Student: How does a binder grip a surface where greasy leucine, isoleucine and proline side chains lie among charged groups and exposed backbone? My target is a Cro/Cl family transcriptional regulator from Burkholderiaceae, possibly just one domain of it.

Target sequence: MEKNLSYDALIRAIEICRTQALLAAACGKKQPHVQKWLNSPKGVPGEYCPLIEAATGGLVTCEELRPDLARNWAILRSSAEKSHATPEFAGA

Starting 84-residue minibinder: SYDEDLRNIVKYSIKILEYMLRTGVKPTPAVRNVIRDFARVAIEYARRLGASERDIRALERLARAPGSVRNMRRALRVAKRLVA

This is the structural model for those sequences.
């Protein structure tokens, strides 16, 4: 039985948020969704990675959660940098 | 390809917007920043596909006010067309 590629980062995110239920709430989800992500072959769905990063105050990153989607994260960060809307303390 | 990467990110935004609209959960400031970043990627993709000015304005409204339910609904319809 192999851990998915998000497993270790997701465990850290749960510890930072204190519980699976609290991490889930920060993503607009319920606790069973987080348990499903721990068990899923693909790990955390890409759409939730930025929300988890935001919930952890930047301590667990999209790149750690889904390293296979690194190009997506590079694009998302590049588009955020082109925006100079204030305030600019996105997700960190 | 770069276009495929943009398309994937637009698909992520569709899933998040559908969830936010279905549940009615009010986004926190941090979640609003995430929605704004998604909207900006969708604008880039829309422009590369030659989308109408109306469609681009709908995405821009979401980027400017990512907590607005109306802006989320309009942008969701546009995002779905972009990836159709």

Tutor: It has to cover the nonpolar patches without stranding polar groups away from water. Binder helix 1 runs past target E47, R71, N72 and I75, while helix 2 meets target P50, L51, L76 and A80. Every structure and outcome here is a computational prediction, not a laboratory measurement.

Student: Tell me if Y12M in the binder compromises binding.

Tutor: It doesn't; it is predicted to strengthen it, so we keep it. The helix 1 tyrosine lay against target G46 and E47 and hydrogen-bonded to N72. Methionine gives up that bond but touches all of those residues, plus W73. A flexible nonpolar chain may fit this spot better than a rigid ring.

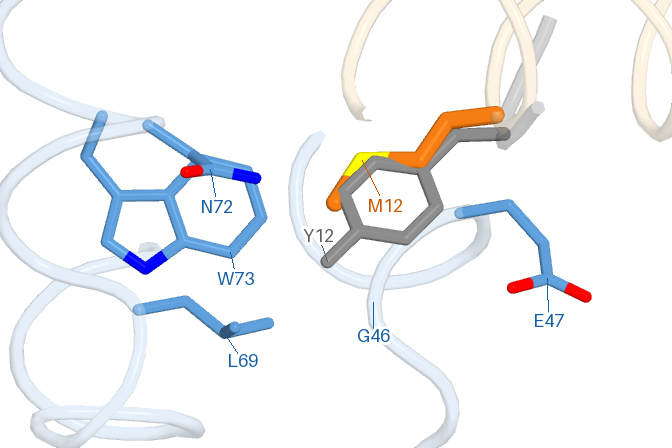
Y12M beside target G46, E47, N72 and W73, with the old side chain gray, the new one orange and target residues blue. These views use one predicted model apiece and draw its polar contacts as dashes; the description keeps to bonds found in a majority of the models.

Student: Is the V34Q mutant a stronger binder than the best design so far?

Tutor: No, it is predicted to be weaker. The helix 2 valine rested on target P50 and L51. Glutamine hydrogen-bonds to the P50 backbone but leaves L51, and binder I16 loses target E47 and Y48. The longer side chain probably disturbs a close fit.

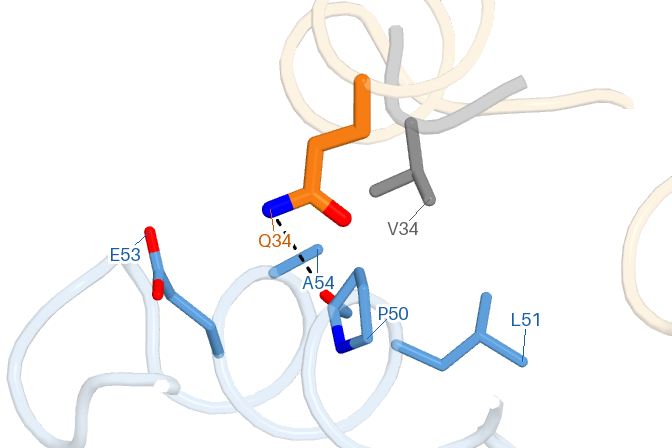
V34Q with target P50, L51, E53 and A54.

Student: How should the mutant with D37N and F38H rank against the best design so far?

Tutor: Above it in predicted binding, so both helix 2 edits join Y12M. Asparagine keeps aspartate's contact with target A80 and adds a hydrogen bond to the G91 backbone; its amide can donate a hydrogen, as a carboxylate cannot. Histidine meets target P50 and L76, as phenylalanine did. The edits came together, so neither gets sole credit.

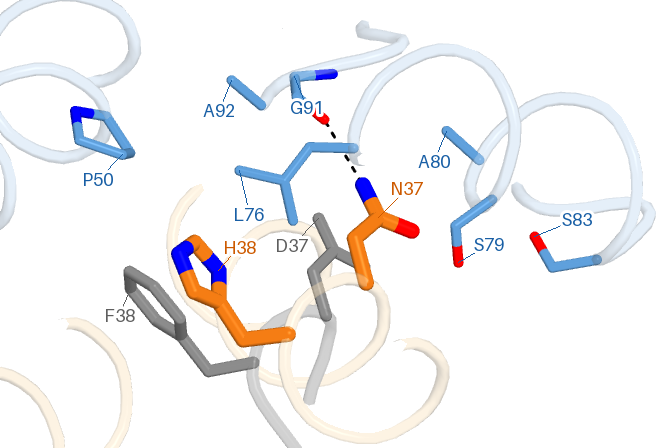
D37N and F38H with target P50, L76, A80, G91 and A92.

Student: What does V31E do to affinity?

Tutor: It lowers the predicted affinity. Glutamate in helix 2 still touches target L51, as valine did, but a charge is probably a poor partner for leucine. Neighboring binder A30 also loses its contact with target A54.

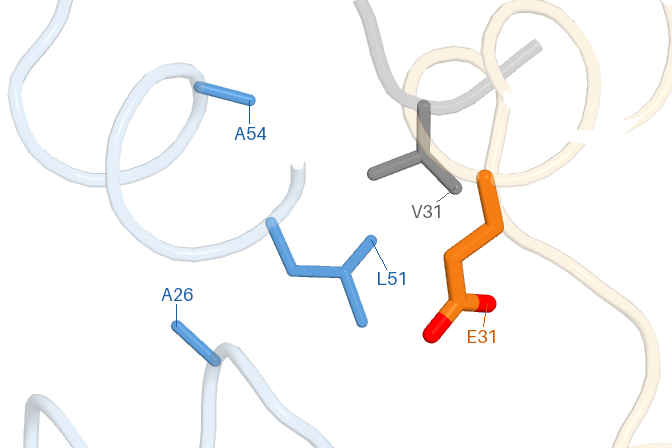
V31E with target A26, L51 and A54.

Student: How does the mutant with I9M and N37F compare with the best design so far?

Tutor: Its predicted affinity falls far short. In helix 1, methionine keeps isoleucine's contacts with target N72 and L76 but drops I75. Phenylalanine reaches target L76 and F89, and its backbone bonds to S79, but the G91 hydrogen bond is gone. Either edit could be responsible.

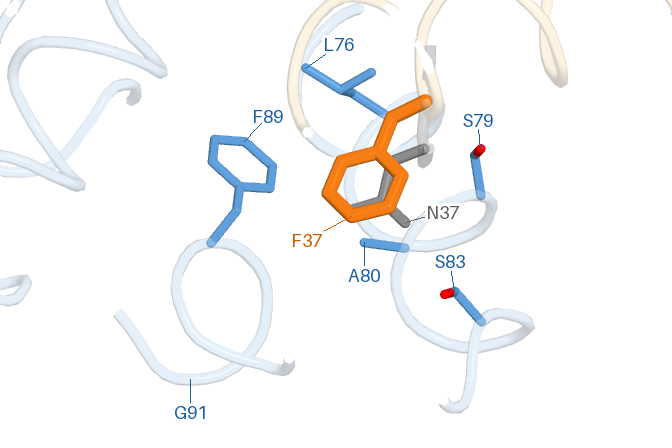
N37F with target L76, S79, A80, F89 and G91.

Student: Tell me if Y19K compromises binding.

Tutor: Yes, in the prediction it does. This helix 1 tyrosine touched target K29 and Y48, hydrogen-bonding to the latter. Lysine preserves the Y48 interactions but brings a positive charge close to K29, so repulsion is a plausible cause.

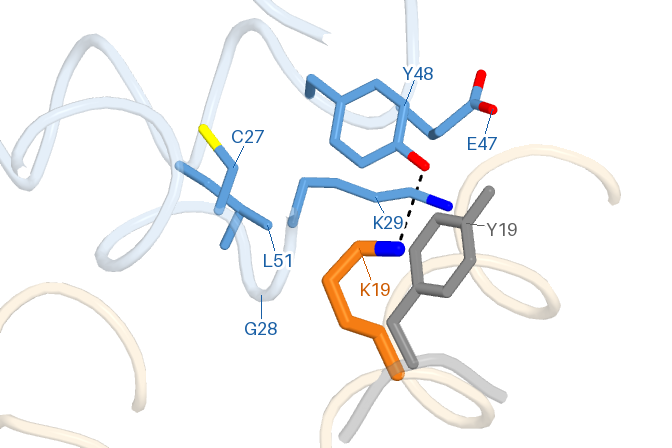
Y19K with target G28, K29, E47 and Y48.

Student: Is the mutant with Y19F and N37D a stronger binder than the best design so far?

Tutor: No, it is computed to be weaker. Phenylalanine lacks tyrosine's hydroxyl and makes no lasting contact with the target. Aspartate stays beside target A80 but loses the bond to G91. Both helices give something up, and the costs cannot be separated.

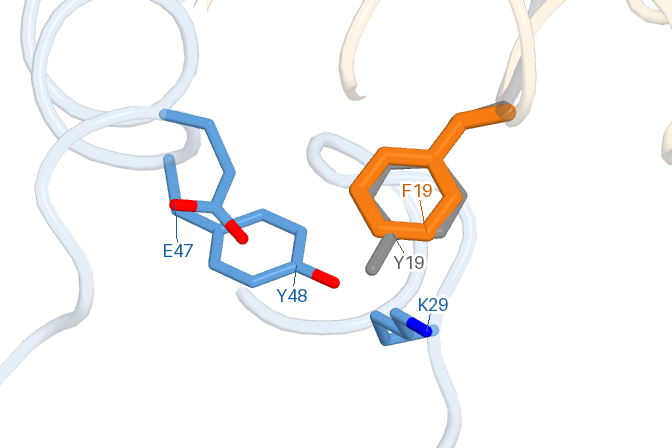
Y19F with target K29, E47 and Y48.

Student: Where does the mutant with I9T and V34I rank?

Tutor: Below the best design so far in predicted binding. Threonine hydrogen-bonds to target N72 but loses I75. Isoleucine at 34 reaches target L51 as well as P50, while binder V31 loses L51 and A30 loses target A54. This mutant alone cannot tell us which edit matters more.

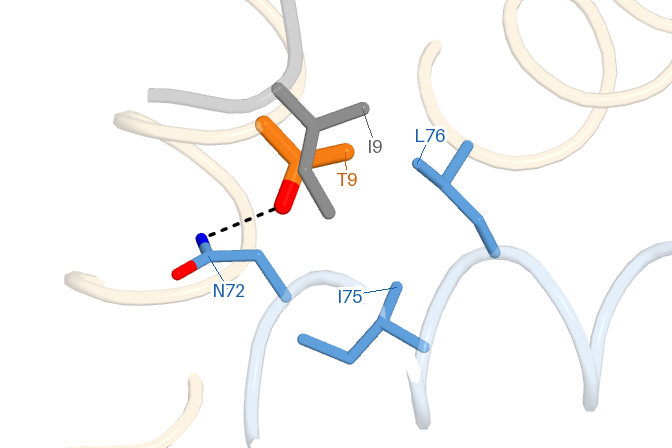
I9T with target N72, I75 and L76.

Student: What does R36L do to affinity?

Tutor: The modelled affinity drops. Neither arginine nor leucine at this helix 2 position holds a consistent target contact, so direct contacts don't explain it. The effect may be indirect, since binder N37 loses its bond to target G91 and binder Y19 leaves target K29.

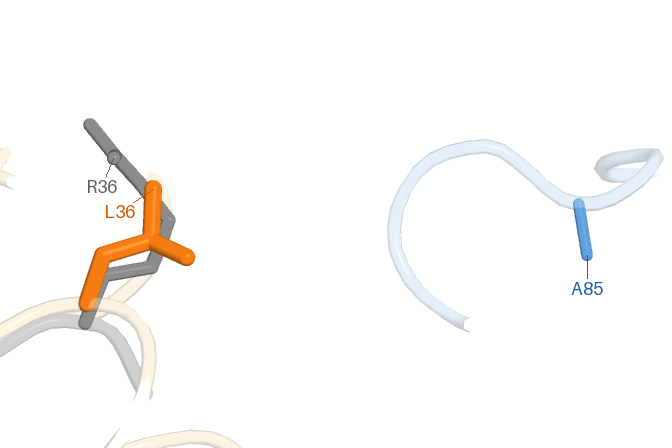
R36L with target A85.

Student: How does the N33Q mutant compare with the best design so far?

Tutor: It falls short in predicted affinity. The helix 2 asparagine only grazed target T86 and F89, and glutamine keeps no regular contact. The bond from binder N37 to target G91 disappears again, suggesting that it is sensitive to nearby edits.

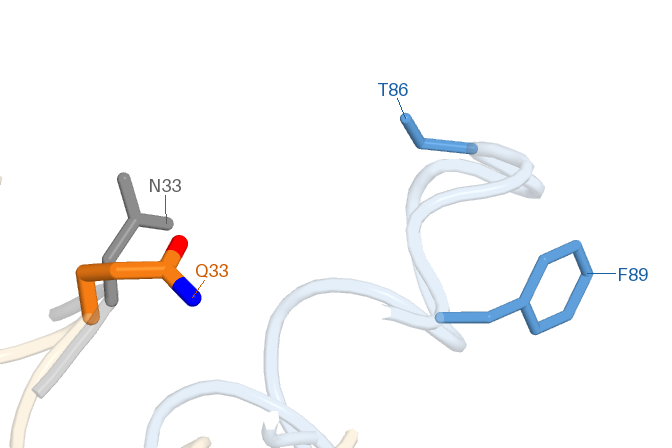
N33Q with target T86 and F89.

Student: Tell me if I9T alone compromises binding.

Tutor: Yes, predicted binding suffers even without V34I. Threonine again bonds to target N72 and touches L76, but both it and binder D5 lose target I75. The new hydrogen bond apparently fails to repay the lost nonpolar contact. I9M also gave up I75.

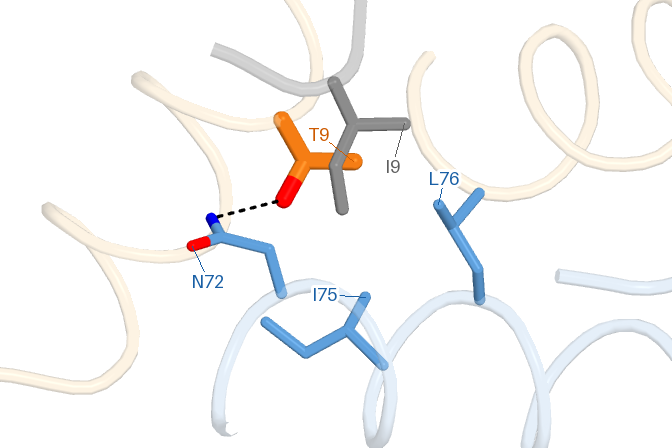
I9T with target N72, I75 and L76.

Student: Is the V34M mutant a stronger binder than the best design so far?

Tutor: No, it is predicted to be much weaker. Valine now touches just target P50; methionine adds L51, but binder A30 loses target A54. Glutamine, isoleucine and methionine are all larger than valine, so I infer that room here is limited.

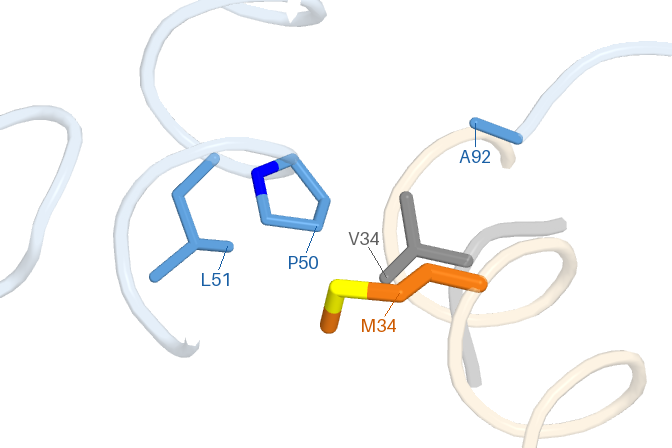
V34M with target P50, L51 and A92.

Student: How should the mutant with N37Q and H38F be ranked?

Tutor: Below the best design so far in computed binding. Glutamine touches target L76 and A80 but misses the G91 bond, perhaps because its amide sits farther out. Phenylalanine keeps histidine's partners, target P50 and L76, while binder I9 loses L76. Either edit may contribute.

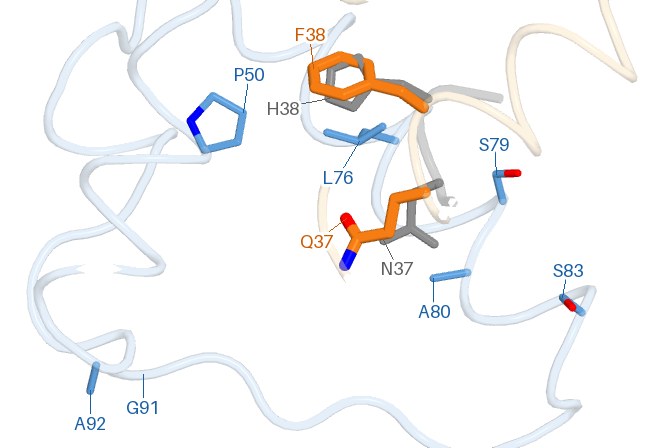
N37Q and H38F with target P50, L76, A80 and G91.

Student: What does A30L do to affinity?

Tutor: It reduces the predicted affinity. The helix 2 alanine touched target A54 and F89, whereas leucine retains only A54. The extra bulk buys no new partner and may crowd this spot.

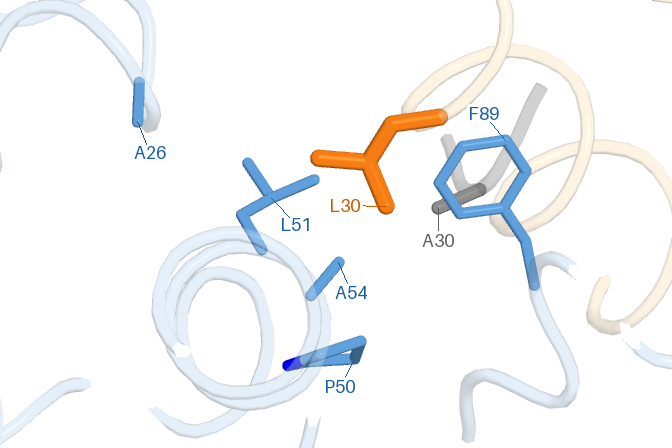
A30L with target P50, L51, A54 and F89.

Student: How does the mutant with A30V and V41I compare with the best design so far?

Tutor: It trails in predicted affinity. Valine at 30 keeps target A54 and F89, and isoleucine at 41, also in helix 2, adds target S79 to the existing I75 contact. These contacts don't explain the decline, though both edits add bulk.

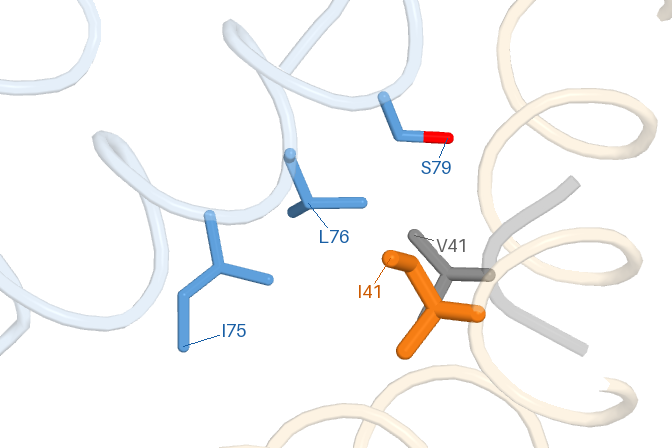
V41I with target I75, L76 and S79.

Student: Tell me if Y19I compromises binding.

Tutor: It doesn't; predicted binding improves, and we keep it. Isoleucine gives up tyrosine's contact with target K29 and its hydrogen bond to Y48, but still rests against Y48. Perhaps a compact nonpolar group is enough there: lysine brought a like charge, and phenylalanine, in its paired mutant, lost touch. Binder H38 loses target P50 here, as in many poorer mutants, so that loss is a weak guide.

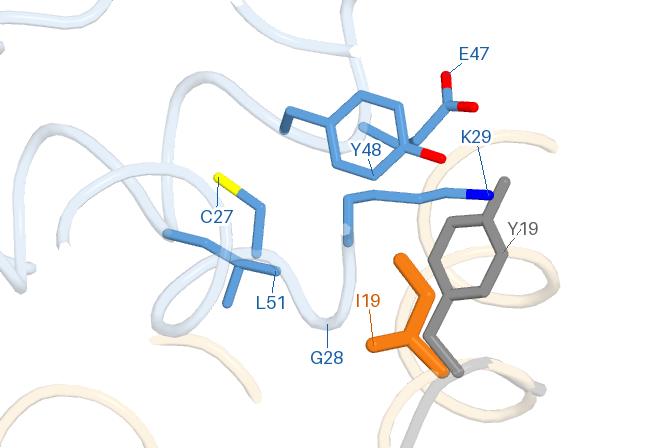
Y19I with target G28, K29, E47 and Y48.

Student: Which design is best overall?

Tutor: The one carrying Y12M, Y19I, D37N and F38H. It is predicted to bind far better than the start, with a confidently modelled interface.

Final sequence: SYDEDLRNIVKMSIKILEIMLRTGVKPTPAVRNVIRNHARVAIEYARRLGASERDIRALERLARAPGSVRNMRRALRVAKRLVA

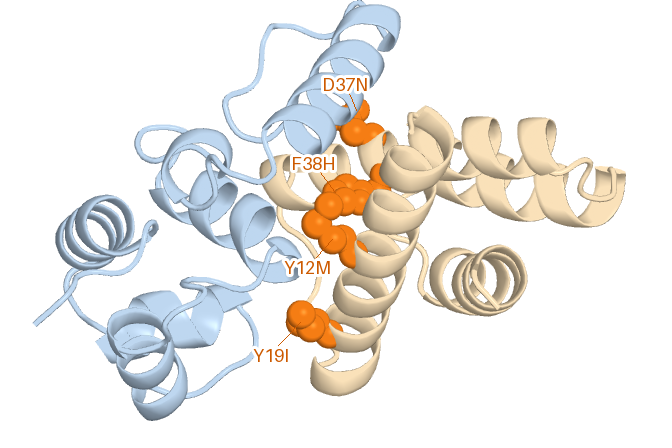
The final complex, with the target pale blue, the binder pale orange and side chains that differ from the start as orange spheres.

Student: So what does this target want from a binder?

Tutor: The predictions favor closely fitting nonpolar side chains with a few well-placed polar ones. On binder helix 1, Y2, L6 and I9 cover target I75, and D5 forms a salt bridge with target R71. Position 12 favors flexible methionine beside target N72 and W73, and position 19 favors isoleucine against target Y48.

On binder helix 2, small A30, V31 and V34 suit target A54, L51 and P50, while V41 meets target I75 and L76. Binder N37 and H38, favored as a pair, hydrogen-bond in the final model to the backbone of target G91 and A92. Those lie in a terminal loop that may be mobile, so treat these bonds cautiously.

The predictions argue against extra bulk at binder positions 30 and 34, a negative charge at 31, a positive charge at 19, and trading the nonpolar contact at 9 for a hydrogen bond. They also favor leaving binder N33 and R36 alone, although neither makes a firm contact with the target.